Mutating a minibinder against a hemerythrin-like protein

The target is a hemerythrin-like metal-binding protein from Gammaproteobacteria.

Target sequence: MSRYDWNDERHALGVATMDATHREFLELARAIESGPPAEFATRFEGLVEHTRAHFAAEEALMRETACPSLREHEADHARVLGDLGRFLQSVAKGRPAMARAYIASGLSEWFDLHVATMDAQLAAHLNARQHAG

Starting binder: QSDFEKEFFEVLIEFIENDDDDLDDDDIELLRYFFKKYKRRLRSKYPDDDEINEALDKLEDFFKKA

Modelled complex:
């Protein structure tokens, strides 16, 4: 069983757009984990680009809906993107070892925690707005 | 199953020890960033592991001189 297998109990938030994007993230990460080493740099870059787009969409949604946790949520997004950007610099120089180690476990640990805490708060906020309105 | 922080730290050490002639200033700053990030976690998680703490001390000295 891969760290990047979808798991309803850990990952499902019940917000279709978030769940769909999170499934895509897990698919991309699993493709890196199980894919040929020669494809690592290209696939890792694709994962980072997907992550940038995903975070931008979530942040826009939080702004549109006046989510109170926006600032903290953005900060966590920025920290992860900063780390991914540093890994990209090393990968671009032909030094993928740190990025490989991160994909092997650190990224999944971050993802599971982020989804269970901050994304769950966003999902709850969205559901509360739906019932209020 | 190996600990991510310990595994990542071992990769960082090998990066420094095996690529010294190819490392530019940007590479050193990137390695310094990740060393600072994981140093505290490793000292907290393995306070009595002499091998880990000696390696952390050596890397700390390396980054002071670089």
């Amino acid at each position: 069983m891969s760290r990047y297998d979808w798991n309803d109990e850990r990952h499902a938030l019940g917000v279709a757009t978030m769940d769909a994007t999170h499934r895509e993230f897990l698919e991309l990460a699993r493709a890196i984990e199980s894919g040929p080493p020669a494809e690592f740099a290209t696939r890792f870059e694709g994962l980072v680009e997907h992550t940038r787009a995903h975070f931008a969409a979530e942040e826009a949604l939080m702004r549109e809906t006046a989510c109170p946790s926006l600032r903290e949520h953005e900060a966590d997004h920025a920290r992860v993107l900063g780390d991914l950007g540093r890994f990209l610099q090393s990968v671009a120089k032909g030094r993928p070892a740190m990025a490989r180690a991160y994909i092997a476990s650190g990224l999944s640990e971050w993802f599971d925690l982020h989804v269970a805490t901050m994304d769950a708060q966003l999902a709850a906020h969205l559901n509360a707005r739906q019932h209020a309105g | 199953q190996s600990d991510f922080e310990k595994e990542f730290f071992e990769v960082l050490i090998e990066f420094i020890e095996n690529d010294d002639d190819d490392l530019d200033d940007d590479d050193i700053e990137l390695l310094r960033y990740f060393f600072k990030k994981y140093k505290r976690r490793l000292r907290s998680k393995y306070p009595d592991d002499d091998e880990i703490n000696e390696a952390l001390d050596k890397l700390e000295d390396f980054f002071k001189k670089a």

Every structure and outcome here is a computed prediction, with no measurements behind it.

The first variant is L30I+Y33H, in the binder's second helix. L30 packs against target R86 and M98, while Y33 hydrogen-bonds to target D83 and leans on R86. With both mutations, the binder is predicted to hold on more firmly, and this becomes the incumbent. I30 trades M98 for target Q89, H33 adds a hydrogen bond to R86, and binder D19 gains a salt bridge to target R95. Histidine may suit this polar patch because its ring can both donate and accept hydrogen bonds, but neither mutation is tested alone.

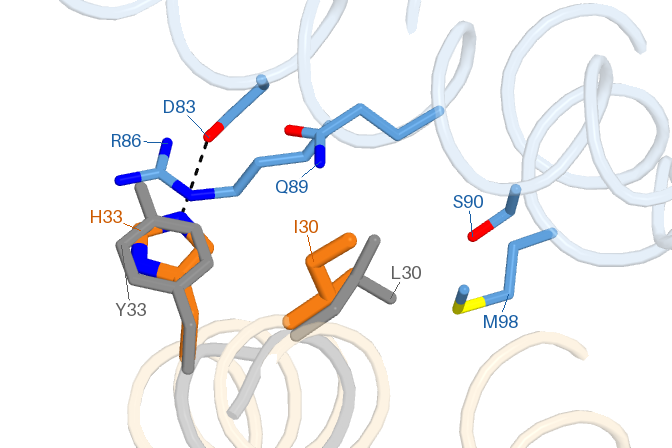
L30I+Y33H near target D83, R86 and Q89, with old side chains gray, new ones orange and target residues blue. Each close-up shows one of several predicted models, with close polar atoms joined by dashes; the description keeps to bonds found in a majority of the models.

D27K, also in the second helix, replaces an aspartate that forms salt bridges with target K93 and R95. It is predicted to be strongly unfavorable for binding, and no reliable pose emerges. A lysine facing two positive side chains probably turns attraction into repulsion.

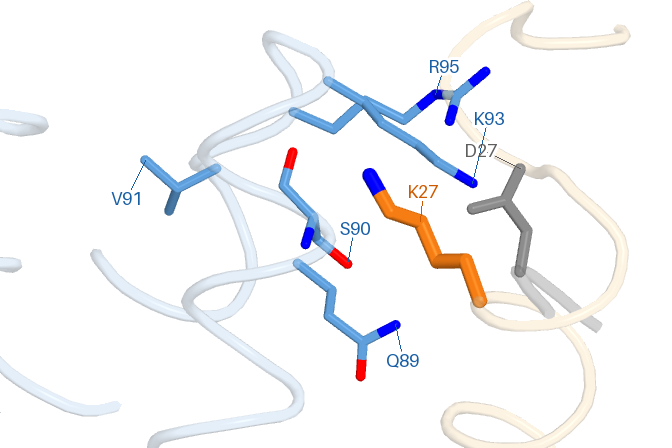
D27K overlaid on the earlier pose, near target K93 and R95.

K37M removes the second helix's salt bridge to target D83. If it is introduced, binding is expected to weaken. Methionine only grazes D83, and the binder's D19 bridge also disappears. An uncharged side chain is presumably a poor partner for that carboxylate.

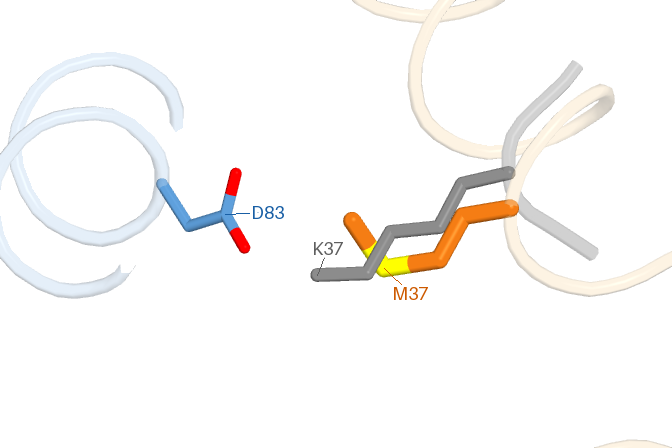
K37M beside target D83.

D22Q changes a first-helix residue that makes a backbone hydrogen bond with target R95. Predicted affinity stays about where it is, so the incumbent stands. Q22 keeps the bond, which suggests that it needs no charge here. Elsewhere, binder L12 gains contact with target M98 and the D19 bridge is lost.

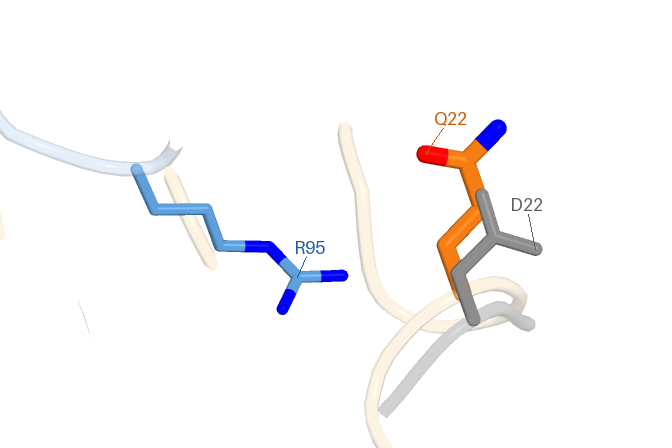
D22Q beside target R95.

D27G strips away the side chain that pairs with target K93 and R95. Following this mutation, the modelled complex shows severely impaired binding and has no dependable pose. Glycine adds no positive charge, so losing the salt bridges may be damaging enough, although it can also loosen a helix.

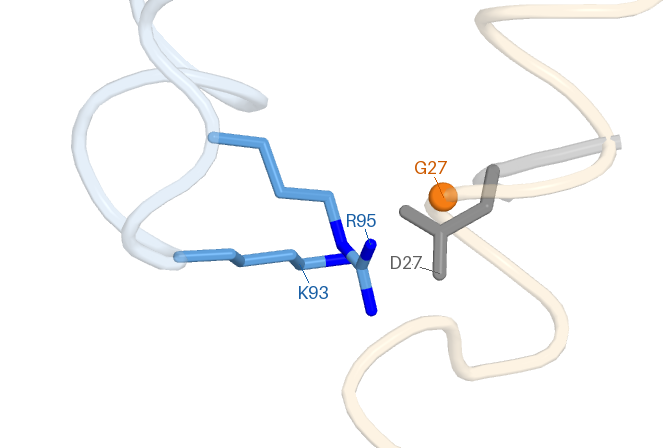
D27G near target K93 and R95.

F8L, in the first helix, swaps out a ring that rests on target F87 and M98. With leucine, the binder is predicted to grip more firmly, making this the new incumbent. L8 keeps only M98, binder V11 loses its M98 contact, and the D19 bridge goes. The smaller side chain may fit more comfortably, but the contacts do not explain the gain.

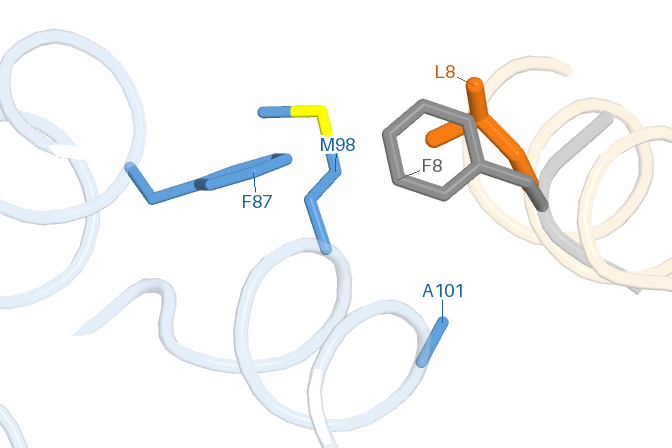
F8L near target F87, M98 and A101.

F4Y+L12D alters two first-helix positions: F4 sits against target A101, Y102 and G106, and L12 brushes M98. The pair is predicted to be highly unfavorable. Y4 loses A101, and D12 makes no lasting contact. Either the added hydroxyl or a charge near the hydrophobic patch could be responsible.

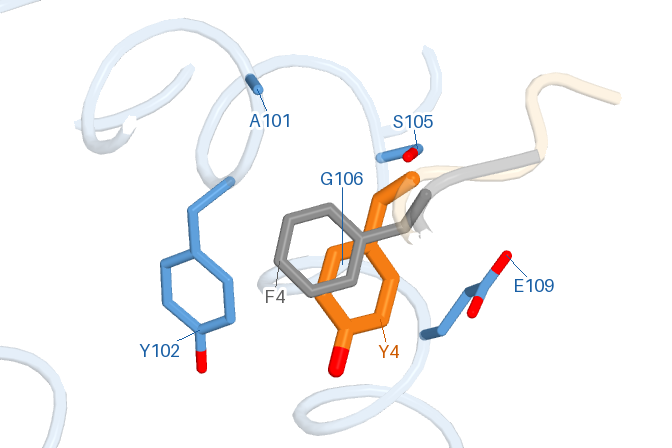
F4Y near target A101, Y102 and G106.

F4V+F34M replaces the same F4 along with second-helix F34, which lies against target D83, R86 and F87. If both go in, binding is expected to weaken sharply, and the model settles on no clear pose. Losing two broad rings probably costs too much packing, though their shares cannot be separated.

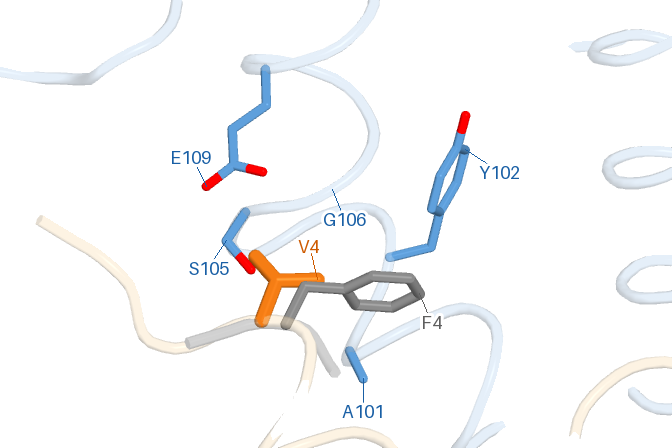
F4V overlaid on the earlier pose, near target A101, Y102 and G106.

D19Y changes a first-helix residue that has no steady target contact in the incumbent. In this case, predicted affinity drops steeply. Y19 makes no steady contact either, and binder V11 actually regains target M98, so the contacts leave the drop unexplained.

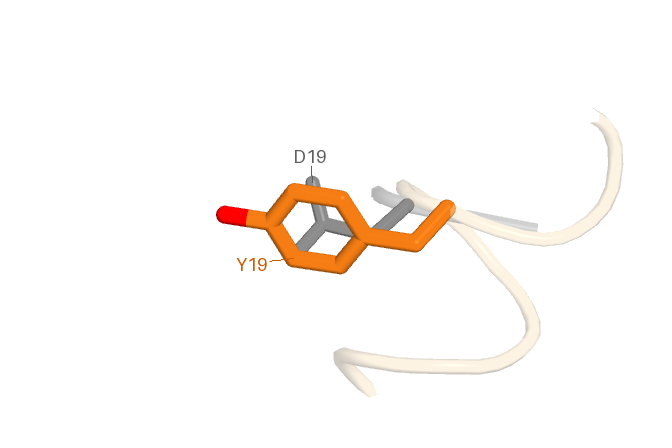
D19Y, with no target residue close enough to draw.

D24W sits in the loop between the first two helices, where aspartate forms a salt bridge with target K93. Following the swap, predicted binding is badly impaired, with no trustworthy pose. Tryptophan cannot replace the charge pairing, and its bulk may add to the trouble.

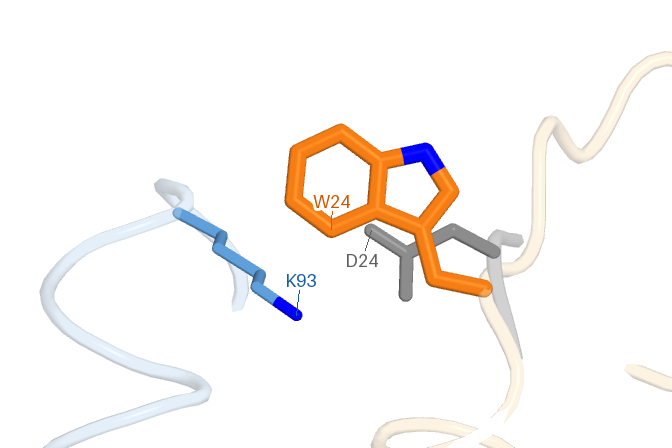
D24W beside target K93.

F15Y+D26N touches both of those helices. F15 packs against target R95 and M98, and D26 just reaches K93. With this pair, the binder is predicted to hold the target more firmly, and it takes over as incumbent. Y15 gives up M98 but keeps R95 and hydrogen-bonds to the backbone of target A97. N26 hydrogen-bonds to target Q89, and binder V11 returns to M98. Either new bond could plausibly account for the gain.

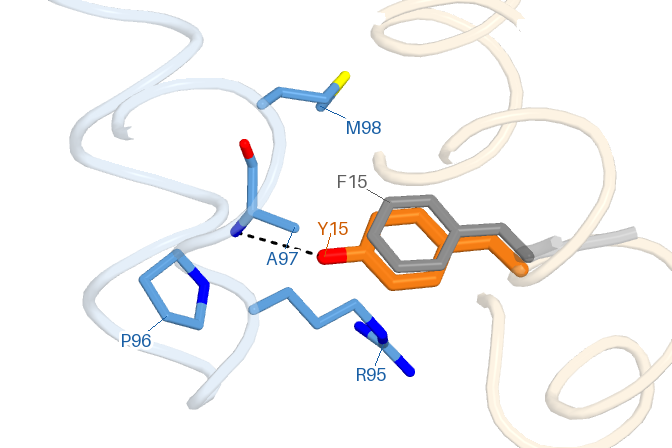
F15Y near target R95, A97 and M98.

D19Y+D57K combines a mutation at D19, now grazing target R95, with one at third-helix D57, which has no steady contact. The combination is predicted to be roughly neutral and is not kept. Neither new residue engages the target, though binder Y15 picks up M98. D19Y fared much worse earlier, but the incumbent has changed too, so D57K cannot be credited with a rescue.

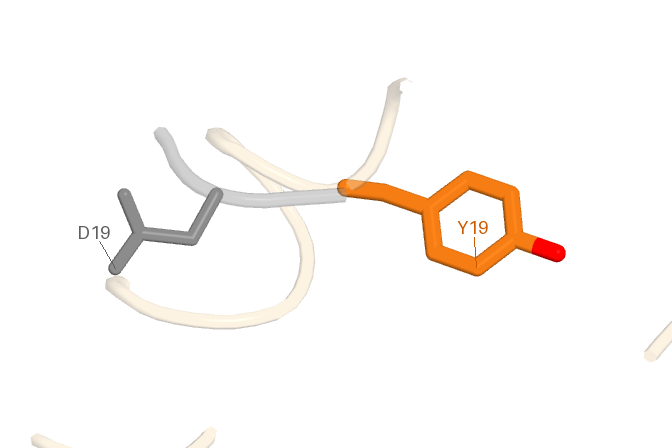
D19Y with the old binder overlaid on the new pose and no target residue close enough to draw.

D24T puts a small polar residue in place of the loop aspartate that pairs with target K93. If it is introduced, binding is expected to weaken greatly. The binder adopts a different pose, with T24 only skimming target R86. Since small threonine and large tryptophan both fare poorly, the missing charge is a likelier cause than size.

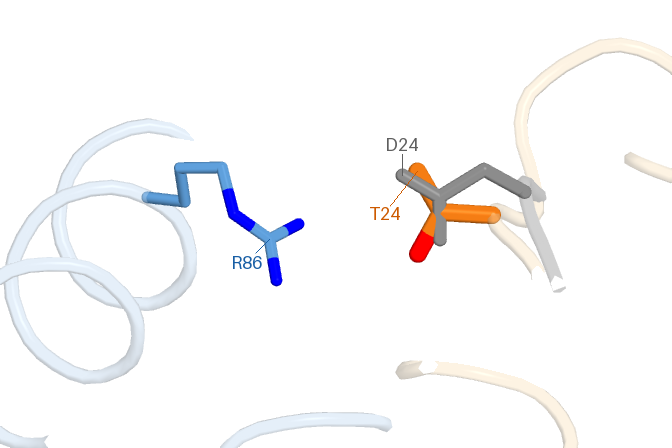
D24T near target R86, with the old binder overlaid on the new pose.

S2V lies at the binder's N-terminus, where serine lightly touches target R3, A104 and S105. Here, predicted affinity stays put, and the incumbent remains. V2 makes no steady contact, so those glancing touches probably contribute little.

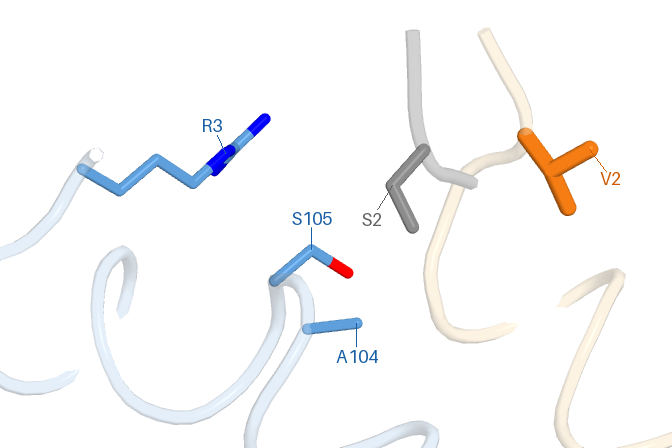
S2V near target R3, A104 and S105.

D24L+I30Q replaces both the loop's partner for target K93 and the isoleucine resting on target R86 and Q89. Following these mutations, the modelled complex shows far weaker binding and no convincing pose. Losing D24 could be sufficient, given the other variants there, so this says little about glutamine at 30.

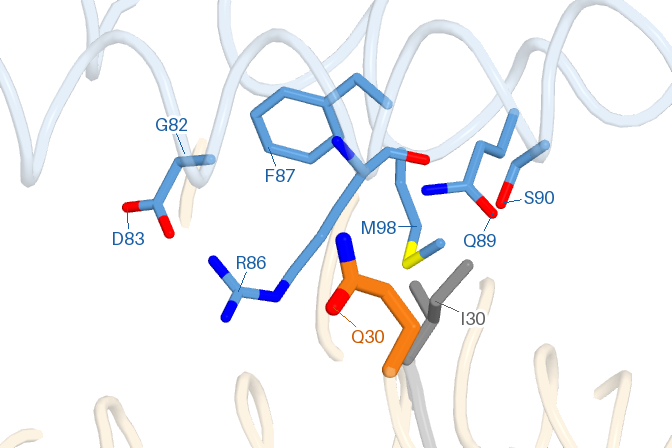
I30Q overlaid on the earlier pose, near target R86 and Q89.

Y15I+N26F changes Y15, which packs on target R95 and bonds to the A97 backbone, and N26, which bonds to target Q89. With both, the binder is predicted to hold on less firmly. I15 only brushes R95 and M98, F26 finds no steady partner, and binder L23 loses its packing against R95. Neither new side chain can make the old hydrogen bonds, which likely contributes.

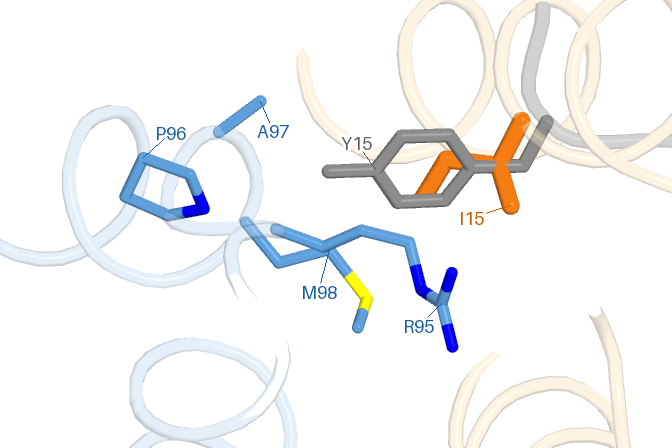
Y15I near target R95, A97 and M98.

N18E adds a charge at a first-helix position with no steady target contact. It is predicted to be neutral for binding and is not kept. E18 also stays clear of the target, and binder D22 loses its backbone hydrogen bond with target R95, apparently at little cost.

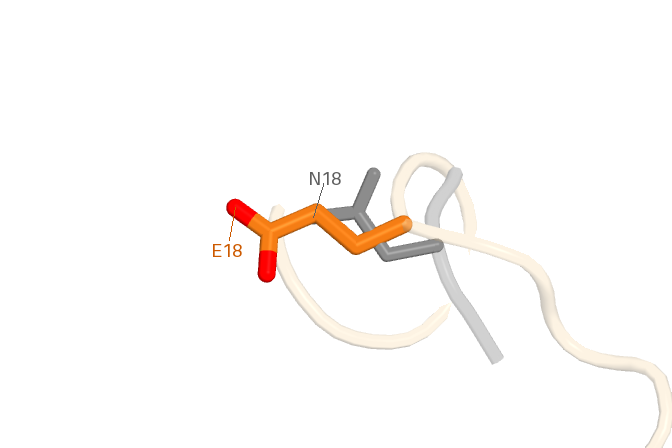
N18E, with no target residue close enough to draw.

The best design overall carries F8L+F15Y+D26N+L30I+Y33H. It is predicted to bind far better than the starting binder, with a confidently modelled interface.

Final binder: QSDFEKELFEVLIEYIENDDDDLDDNDIEILRHFFKKYKRRLRSKYPDDDEINEALDKLEDFFKKA

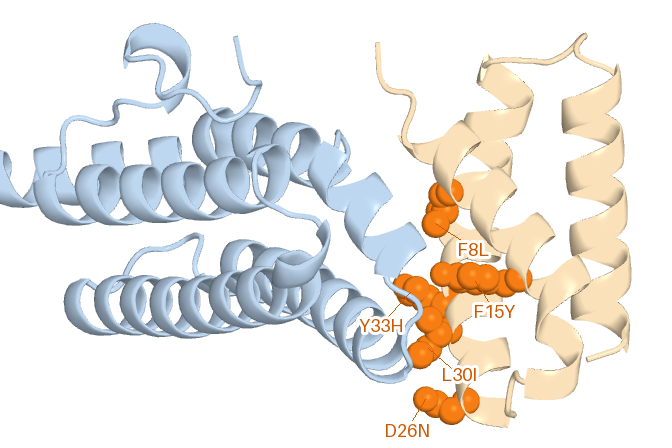
The final complex, with the target pale blue, the binder pale orange and the mutated side chains as orange spheres.

The predictions most clearly favor complementary charges: aspartates at binder 24 and 27 facing the target's K93/R95 patch, and lysine at 37 facing target D83. Every replacement tried at these positions lowers predicted binding, drastically so at 24 and 27.

They also favor hydrophobic cover for target M98 and its neighbors, supplied by binder L8, V11, L31 and F34, with F4 against target A101, Y102 and G106. Leucine is preferred to phenylalanine at 8. Keeping the rings at 4 and 34 looks prudent, though both were changed only in double mutants.

Around that core, the favored binder has hydrogen-bonding side chains: Y15 for the target's A97 backbone, N26 for Q89, and H33 for D83 and R86, with I30 packed alongside. The evidence for these also comes from pairs. Binder positions 2, 18 and 22 tolerate the substitutions tried, while 19 deserves caution despite its sparse contacts. Above all, the predictions argue against removing the acids at 24 and 27 or pointing a positive charge at target K93 and R95.